How does a binder grip a helical surface where greasy leucine, isoleucine and valine side chains lie among acids and amides? It must cover the former without stranding the latter, away from both water and a partner. That is the problem posed by this site on a stress-response A/B barrel domain-containing protein, and our binder is a nanobody of 123 residues. All structures here are computed, and every verdict on binding is a prediction drawn from them, not a measurement.

Target: MILRKQHEEKATPVLMHIVLFTLKKELDWTSEEVIDAERATHAHPNFIDEIKGWACGRNTTQREIAADFMVMGLFESRDDLNAYLIHPDHQAGVKKWQAIADWKVVDIELNSHSTLNRGLLARLNELTAVC

Starting nanobody: EVQLVESGGGLVQPGGSLTLSCAASGFTSVPDIMAWYRQAPGKKRELVAGITKGGSTGYMDSVKGRFTISRDNAKNSVYLQMNSLRAEDTAVYYCATEYPRYPYPPGEIFGLWGQGTLVTVSS

The predicted pose of the binder on its target:
């Protein structure tokens, strides 16, 4: 049943783009430049059509190994992720973050069928239906 | 071994045109993203234009409509056609691409950069 639709619309793997930011010393969530960078990052989906899913937020724990801020984006192809990377709205955000943080990136290819049906997306749909 | 080499910079009058070229050598496959950045004296480097392998483009607001980025995947080259040039376009222009490198330069999106080509717009 599902195979018939996949044969007609060959899809590329969905990409999950994850960034973990660590604020530079002496900066925290009361710093104006940190709040400005956070606001710019929250706004990216308003200007960048290639973003098909977006979540970001501040770390809520005080563990030695914890980062300070996380961004997660979903993209329908490598080319769309690359288009996001060069988008001027994203680049403006990068400039803000470069001044205040270091970060690490991980990009993964999601198995579109197993992940969408039984994995993170299925569980998120279930949990967020009332929000 | 892998390199980006910019060319085509020079002195031009306001309202004039210039074409920048960037040749990528040593790559085994076509780079996913190629971009032009510029840096004016005393200012931070900023993205001017970028282009993906699939042809999607991005431009900074101040150059949109005046500059056109293009690429020739067969030659591993990227071009920036600059029209209606203004004094504020004066800068060193850098070609950049995503390239796996360890360690990655802190805070940089792109891992490989050319040496730059100077564009001066003056009467």
């Amino acid at each position: 049943m599902i195979l018939r639709k996949q044969h007609e619309e060959k899809a590329t793997p969905v990409l999950m783009h994850i960034v973990l930011f660590t604020l530079k010393k002496e900066l925290d969530w009361t710093s104006e430049e940190v709040i400005d960078a956070e606001r710019a990052t929250h706004a990216h989906p308003n200007f960048i059509d290639e973003i098909k899913g977006w979540a970001c937020g501040r770390n809520t724990t005080q563990r030695e190994i914890a980062a300070d801020f996380m961004v997660m984006g979903l993209f329908e192809s490598r080319d769309d992720l690359n288009a996001y990377l060069i988008h001027p709205d994203h680049q403006a955000g990068v400039k803000k973050w470069q001044a205040i943080a270091d970060w690490k990136v991980v990009d993964i290819e999601l198995n579109s069928h197993s992940t969408l049906n039984r994995g993170l997306l299925a569980r998120l749909n279930e949990l967020t239906a009332v929000c | 071994e892998v390199q980006l080499v910019e060319s085509g910079g020079g002195l031009v009058q306001p309202g004039g045109s210039l074409t920048l070229s960037c040749a990528a050598s040593g790559f085994t496959s076509v780079p996913d993203i190629m971009a032009w950045y510029r840096q004016a004296p005393g200012k931070k480097r900023e993205l001017v234009a970028g282009i993906t392998k699939g042809g999607s483009t991005g431009y900074m607001d101040s150059v949109k409509g005046r500059f056109t980025i293009s690429r020739d995947n067969a030659k591993n080259s990227v071009y920036l056609q600059m029209n209606s040039l203004r004094a504020e376009d004066t800068a060193v222009y850098y070609c950049a691409t995503e390239y796996p490198r360890y360690p990655y330069p802190p805070g940089e999106i792109f891992g490989l950069w050319g040496q730059g080509t100077l564009v001066t717009v003056s009467s």

Numbering is sequential along each chain, not by an antibody scheme. Each mutant is made from, and compared with, the best design so far, which we call the template.

## Position 108

Problem: The binder's Glu108, in the CDR3 loop, only grazes the target's Gln98. Is E108D predicted to improve complementarity at the interface?

Solution: No, predicted binding is about the same, and the template stays. The shorter Asp108 has no lasting contact with the target, which suggests that the graze is worth little.

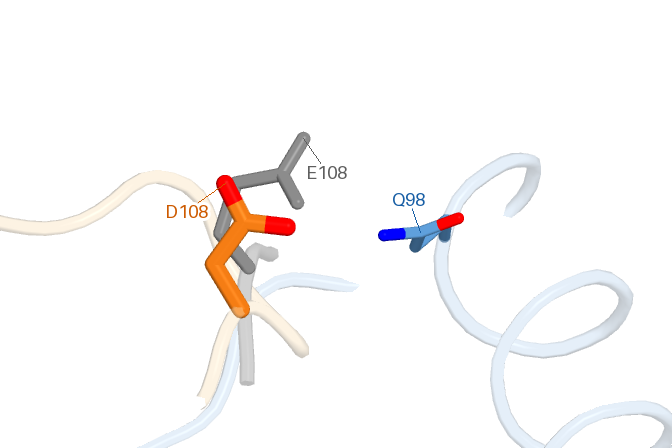
E108D near the target's Gln98, with the old side chain gray, the new one orange and target residues blue. Throughout, dashed lines are the polar contacts of just the one model drawn; the text follows the consensus of the predictions, so the two can differ.

## Positions 33 and 109

Problem: Ile33 in CDR1 rests against the target's Asn82, Leu85 and Ile86, and Ile109 in CDR3 against the target's Val94. Would you expect I33N with I109V to help the binder engage?

Solution: No, the pair should hinder engagement severely, so we keep the template. The binder can no longer be placed with confidence, leaving no new contacts to read. A polar asparagine on a greasy patch is a plausible culprit, but the shorter valine may share the blame.

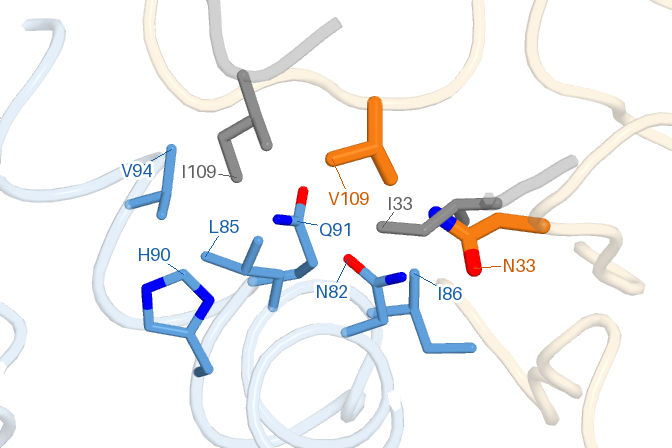
I33N and I109V, with the target's Asn82, Leu85, Ile86 and Val94.

## Position 56

Problem: Ser56 in CDR2 just brushes the target's Asp79, Ala83 and Ile86. Is the nanobody predicted to bind better with S56K?

Solution: Yes, predicted binding is better, and this mutant becomes the template. Lys56 forms salt bridges with the target's Glu50 and Asp80 and lies against Ala83. Its long, positively charged side chain apparently reaches acids that serine cannot.

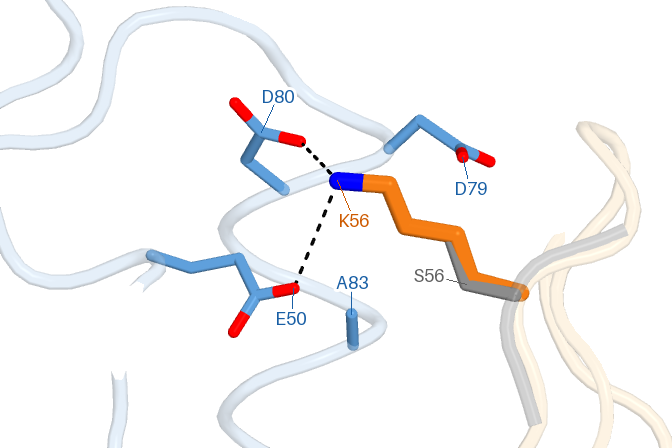
S56K with the target's Glu50, Asp79, Asp80 and Ala83.

## Position 99

Problem: Tyr99 in CDR3 makes no persistent contact with the target. Does Y99D make the modelled association less stable?

Solution: No, computed stability is about the same, and the template stands. Asp99 finds no partner on the target either, probably why so drastic a chemical change matters so little.

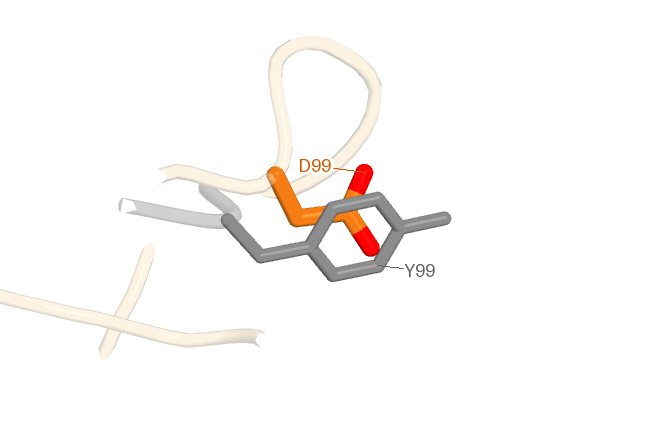
Y99D, with no target residue near enough to draw.

## Position 106

Problem: Pro106 in CDR3 lightly touches the target's Asp102. Would you expect P106D to loosen the binder's hold?

Solution: No, the predicted hold is essentially unchanged, and we keep the template. Asp106 does put a negative charge near the target's Asp102. Water may screen the repulsion, though the contacts alone do not explain the tolerance.

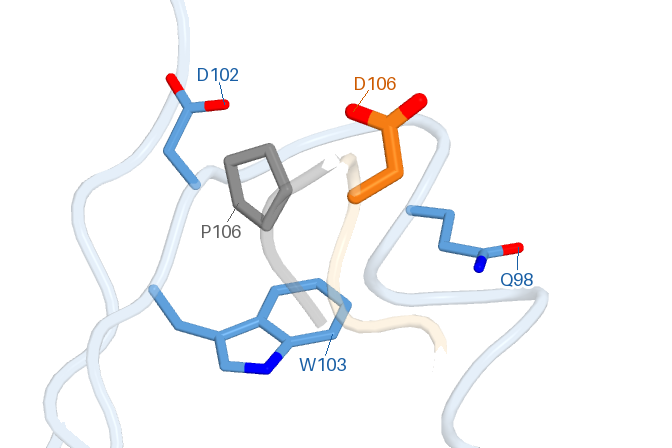
P106D with the target's Gln98, Asp102 and Trp103.

## Position 51

Problem: Ile51 in CDR2 skims the target's Ile86. Does I51M improve the modelled fit at the interface?

Solution: No, computed binding hardly moves, so the template stays. Met51 makes the same glancing contact, and its extra length seems to buy nothing.

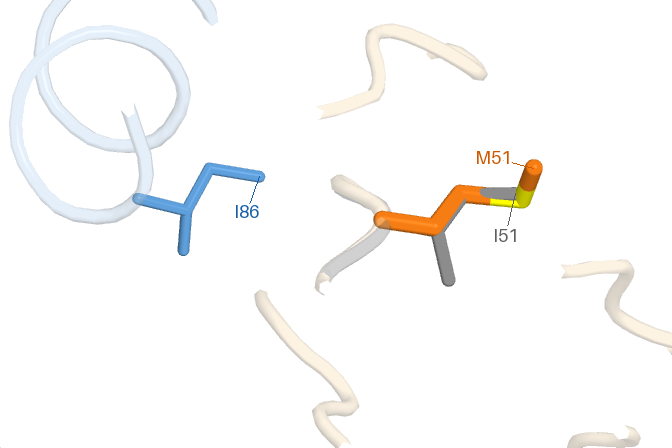
I51M beside the target's Ile86.

## Position 50

Problem: Gly50 in CDR2 makes only faint contact with the target's Ile86. Is the nanobody expected to bind better with G50M?

Solution: No, predicted binding is far worse, and the swap is dropped. No reliable arrangement of the complex emerges. Glycine has no side chain, so we may infer that there is too little room here for methionine.

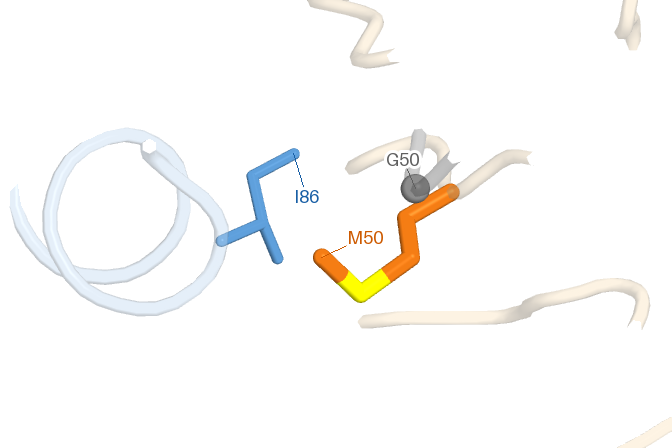
G50M beside the target's Ile86.

## Positions 57 and 106

Problem: Thr57 in CDR2 grazes the target's Ile86, as Pro106 in CDR3 does the target's Asp102. Do T57M and P106R make the modelled association less stable?

Solution: No, predicted stability is much the same, and neither swap is kept. Met57 still only grazes Ile86. Arg106 lies against Asp102, forms a salt bridge with it, and hydrogen-bonds to the target's backbone at Gln98 and Ala101. However, it also approaches the target's positive Lys24, and the binder's Ile33 loses the target's Leu85. Gains and costs may cancel or, since aspartate is tolerated too, this side chain may simply matter little.

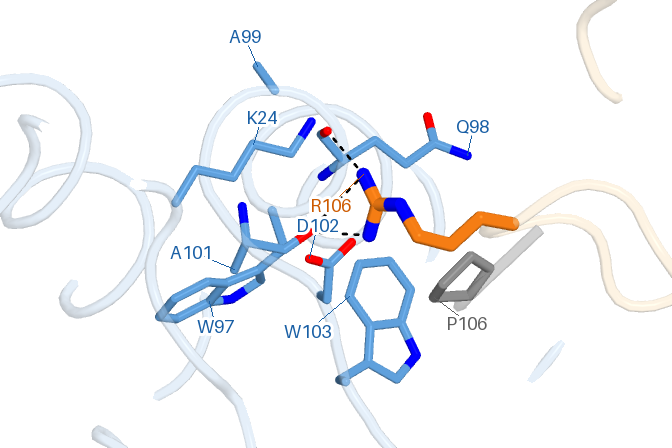
P106R with the target's Lys24, Gln98, Ala101, Asp102 and their neighbours.

## Positions 109 and 110

Problem: In the current template, Ile109 of CDR3 leans on the target's Leu85, while its neighbour Phe110 scarcely reaches the target's Ile86. Would you expect I109L with F110A to loosen the hold?

Solution: No, the predicted hold tightens, and both swaps enter the template. Leu109 covers both Leu85 and Ile86, while Ala110 has no lasting target contact. Elsewhere, the binder's Pro106 settles against the target's Trp103, and framework Leu47 loses Ile86. Leucine's shape may suit the greasy patch better, but removing the phenylalanine ring could also help, and we cannot separate the two.

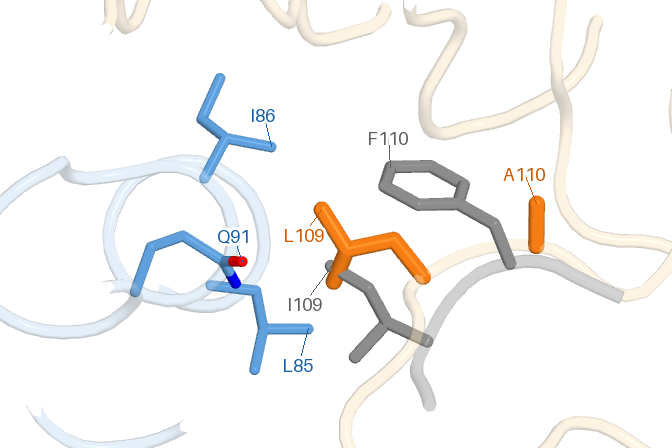
I109L and F110A, with the target's Leu85, Ile86 and Gln91.

## Positions 52 and 58

Problem: In CDR2, Thr52 hydrogen-bonds to the target's Asp79 and nestles against Asn82 and Ala83. Gly58, in the same loop, brushes the target's Ile86. Are T52S and G58P predicted to improve complementarity?

Solution: No, predicted binding worsens greatly, and the template stands. The complex is too uncertain to show contacts. Serine lacks threonine's methyl group and proline constrains a flexible backbone, so either could be responsible.

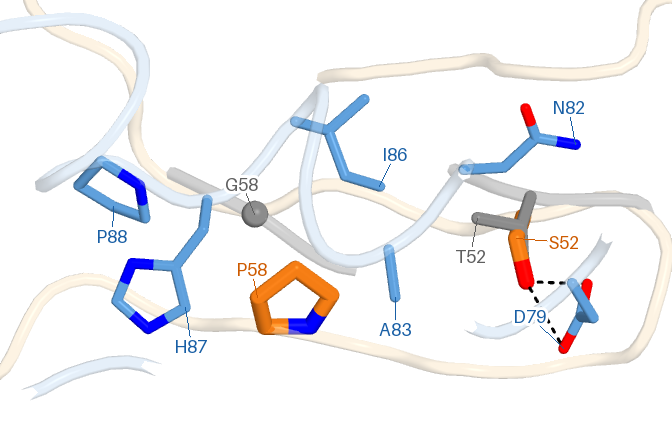
T52S and G58P, with the target's Asp79, Asn82, Ala83 and Ile86.

## Positions 58 and 109

Problem: Gly58 in CDR2 hardly meets the target's Ile86, whereas Leu109 in CDR3 presses on both that residue and the target's Leu85. Would you expect G58T with L109F to help engagement?

Solution: No, they should hinder it, and both are dropped. Thr58 gains packing against Ile86 and a hydrogen bond to its backbone, but Phe109 keeps only Ile86, and the binder's Pro106 leaves the target's Trp103. Perhaps the ring fits the patch poorly, or perhaps position 58 needs glycine's freedom. New contacts do not guarantee a net gain.

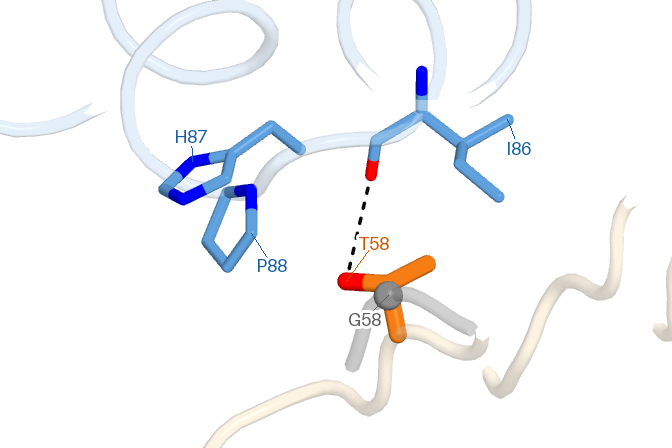
G58T with the target's Ile86, His87 and Pro88.

## Positions 54 and 109

Problem: Gly54 in CDR2 hydrogen-bonds through its backbone to the target's Asp79, and Leu109 in CDR3 covers the target's Leu85 and Ile86. Is binding predicted to be better with G54A and L109S?

Solution: No, it is predicted to be worse, so the template stays. Ala54 keeps the hydrogen bond, and both it and the binder's Thr52 now lie against Asp79. Ser109 merely brushes the target's Gln91, and the binder's Pro106 again loses the target's Trp103. Lost hydrophobic packing at position 109 seems the likeliest cost, although neither swap is tested alone.

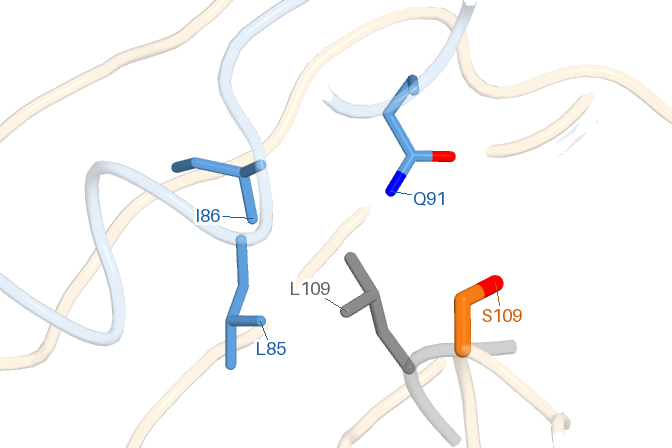
L109S with the target's Leu85, Ile86 and Gln91.

## Position 104

Problem: Tyr104 in CDR3 has no sustained contact with the target. Does Y104A make the modelled association less stable?

Solution: No, the association is predicted to become more stable, and this mutant is now the template. Ala104 has no sustained contact either, and the binder's Pro106 even loses the target's Trp103, so that contact seems dispensable. The contacts do not explain the gain.

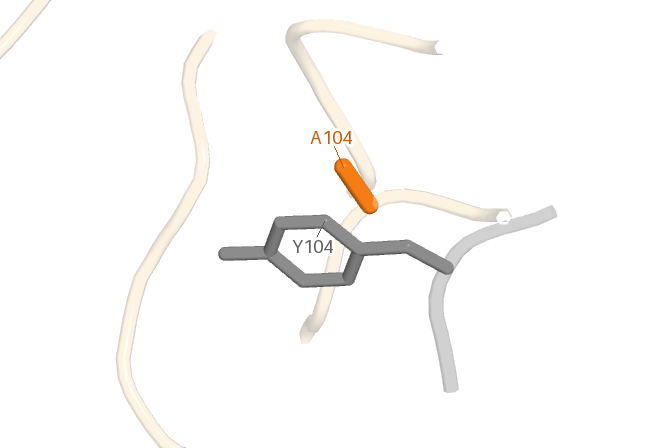
Y104A, with no target residue close enough to show.

## Position 56 again

Problem: Lys56 in CDR2 pairs with the target's Glu50 and Asp80 and rests on Ala83. Would you expect K56Y to loosen the hold?

Solution: Yes, the predicted hold loosens, and lysine stays. Tyr56 lies against the target's Glu50, Asp79 and Ala83 and hydrogen-bonds to Asp80, but the salt bridges are gone. Since serine and tyrosine both trail lysine, positive charge is probably what this acidic corner rewards.

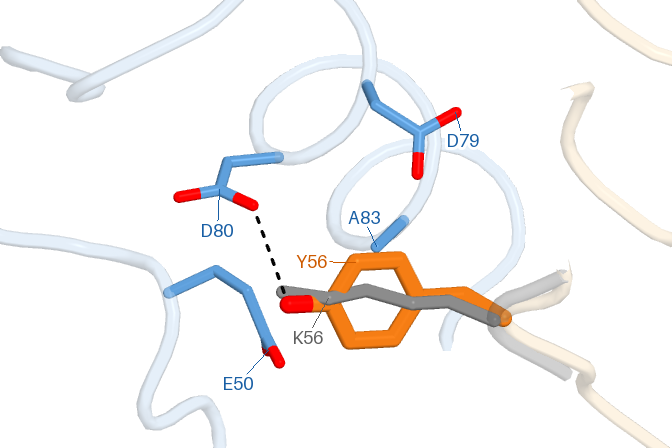
K56Y with the target's Glu50, Asp79, Asp80 and Ala83.

## Position 33

Problem: Ile33 in CDR1 sits against the target's Asn82, Leu85 and Ile86. Does I33L improve the modelled complementarity?

Solution: No, predicted binding worsens, and isoleucine stays. Leu33 keeps Asn82 and Ile86 but misses Leu85, and the binder's Pro106 loses a backbone hydrogen bond to the target's Gln98. The two side chains are isomers, so where the chain branches seems to matter, beyond greasiness alone.

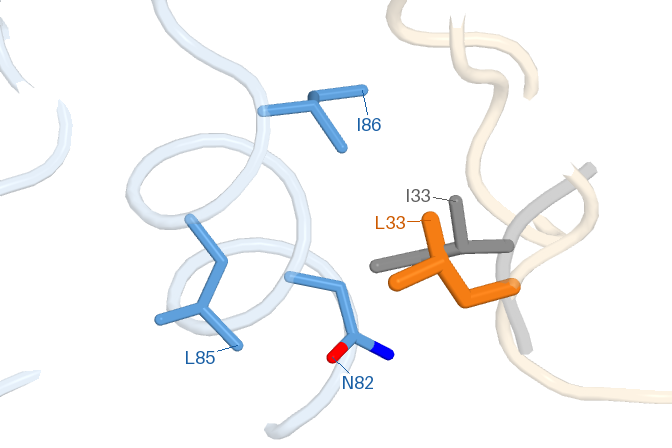
I33L with the target's Asn82, Leu85 and Ile86.

## What this target wants

The best design in the series carries S56K, Y104A, I109L and F110A. It is predicted to bind far better than the start, and its interface is modelled with confidence.

Final nanobody: EVQLVESGGGLVQPGGSLTLSCAASGFTSVPDIMAWYRQAPGKKRELVAGITKGGKTGYMDSVKGRFTISRDNAKNSVYLQMNSLRAEDTAVYYCATEYPRYPAPPGELAGLWGQGTLVTVSS

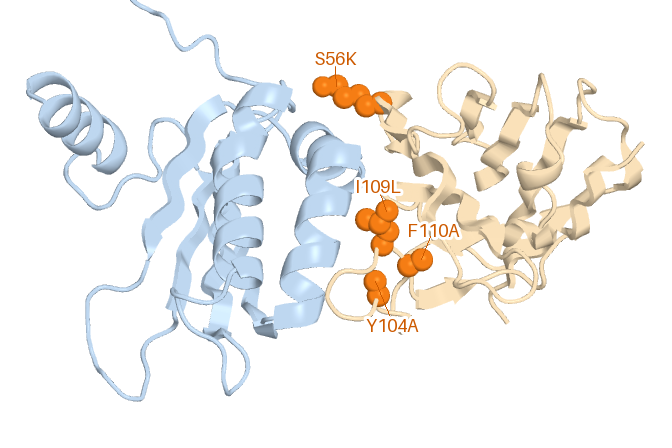
The whole final complex, with the target pale blue, the binder pale orange and side chains that differ from the start as orange spheres.

The predictions favor covering the target's Leu85 and Ile86 with branched aliphatic side chains: isoleucine at binder position 33 and, less certainly because it never changes alone, leucine at 109. They favor a long positive side chain, Lys56, facing the target's Glu50 and Asp80. Nearby, the binder's Thr52 and the backbone of its Lys53 and Gly54 hydrogen-bond to the target's Asp79. The binder's Leu47 and Pro106 complete the interface at the target's Gln91 and Gln98, respectively.

Within CDR3, the predictions prefer alanine to tyrosine at 104 and are indifferent to the swaps tried at 99, 106 and 108. They argue against bulk at binder position 50, loss of the charge at 56 and reshaping of Ile33. On the weaker evidence of paired swaps, they also discourage replacing the binder's Gly58 or putting a small polar or aromatic side chain at 109.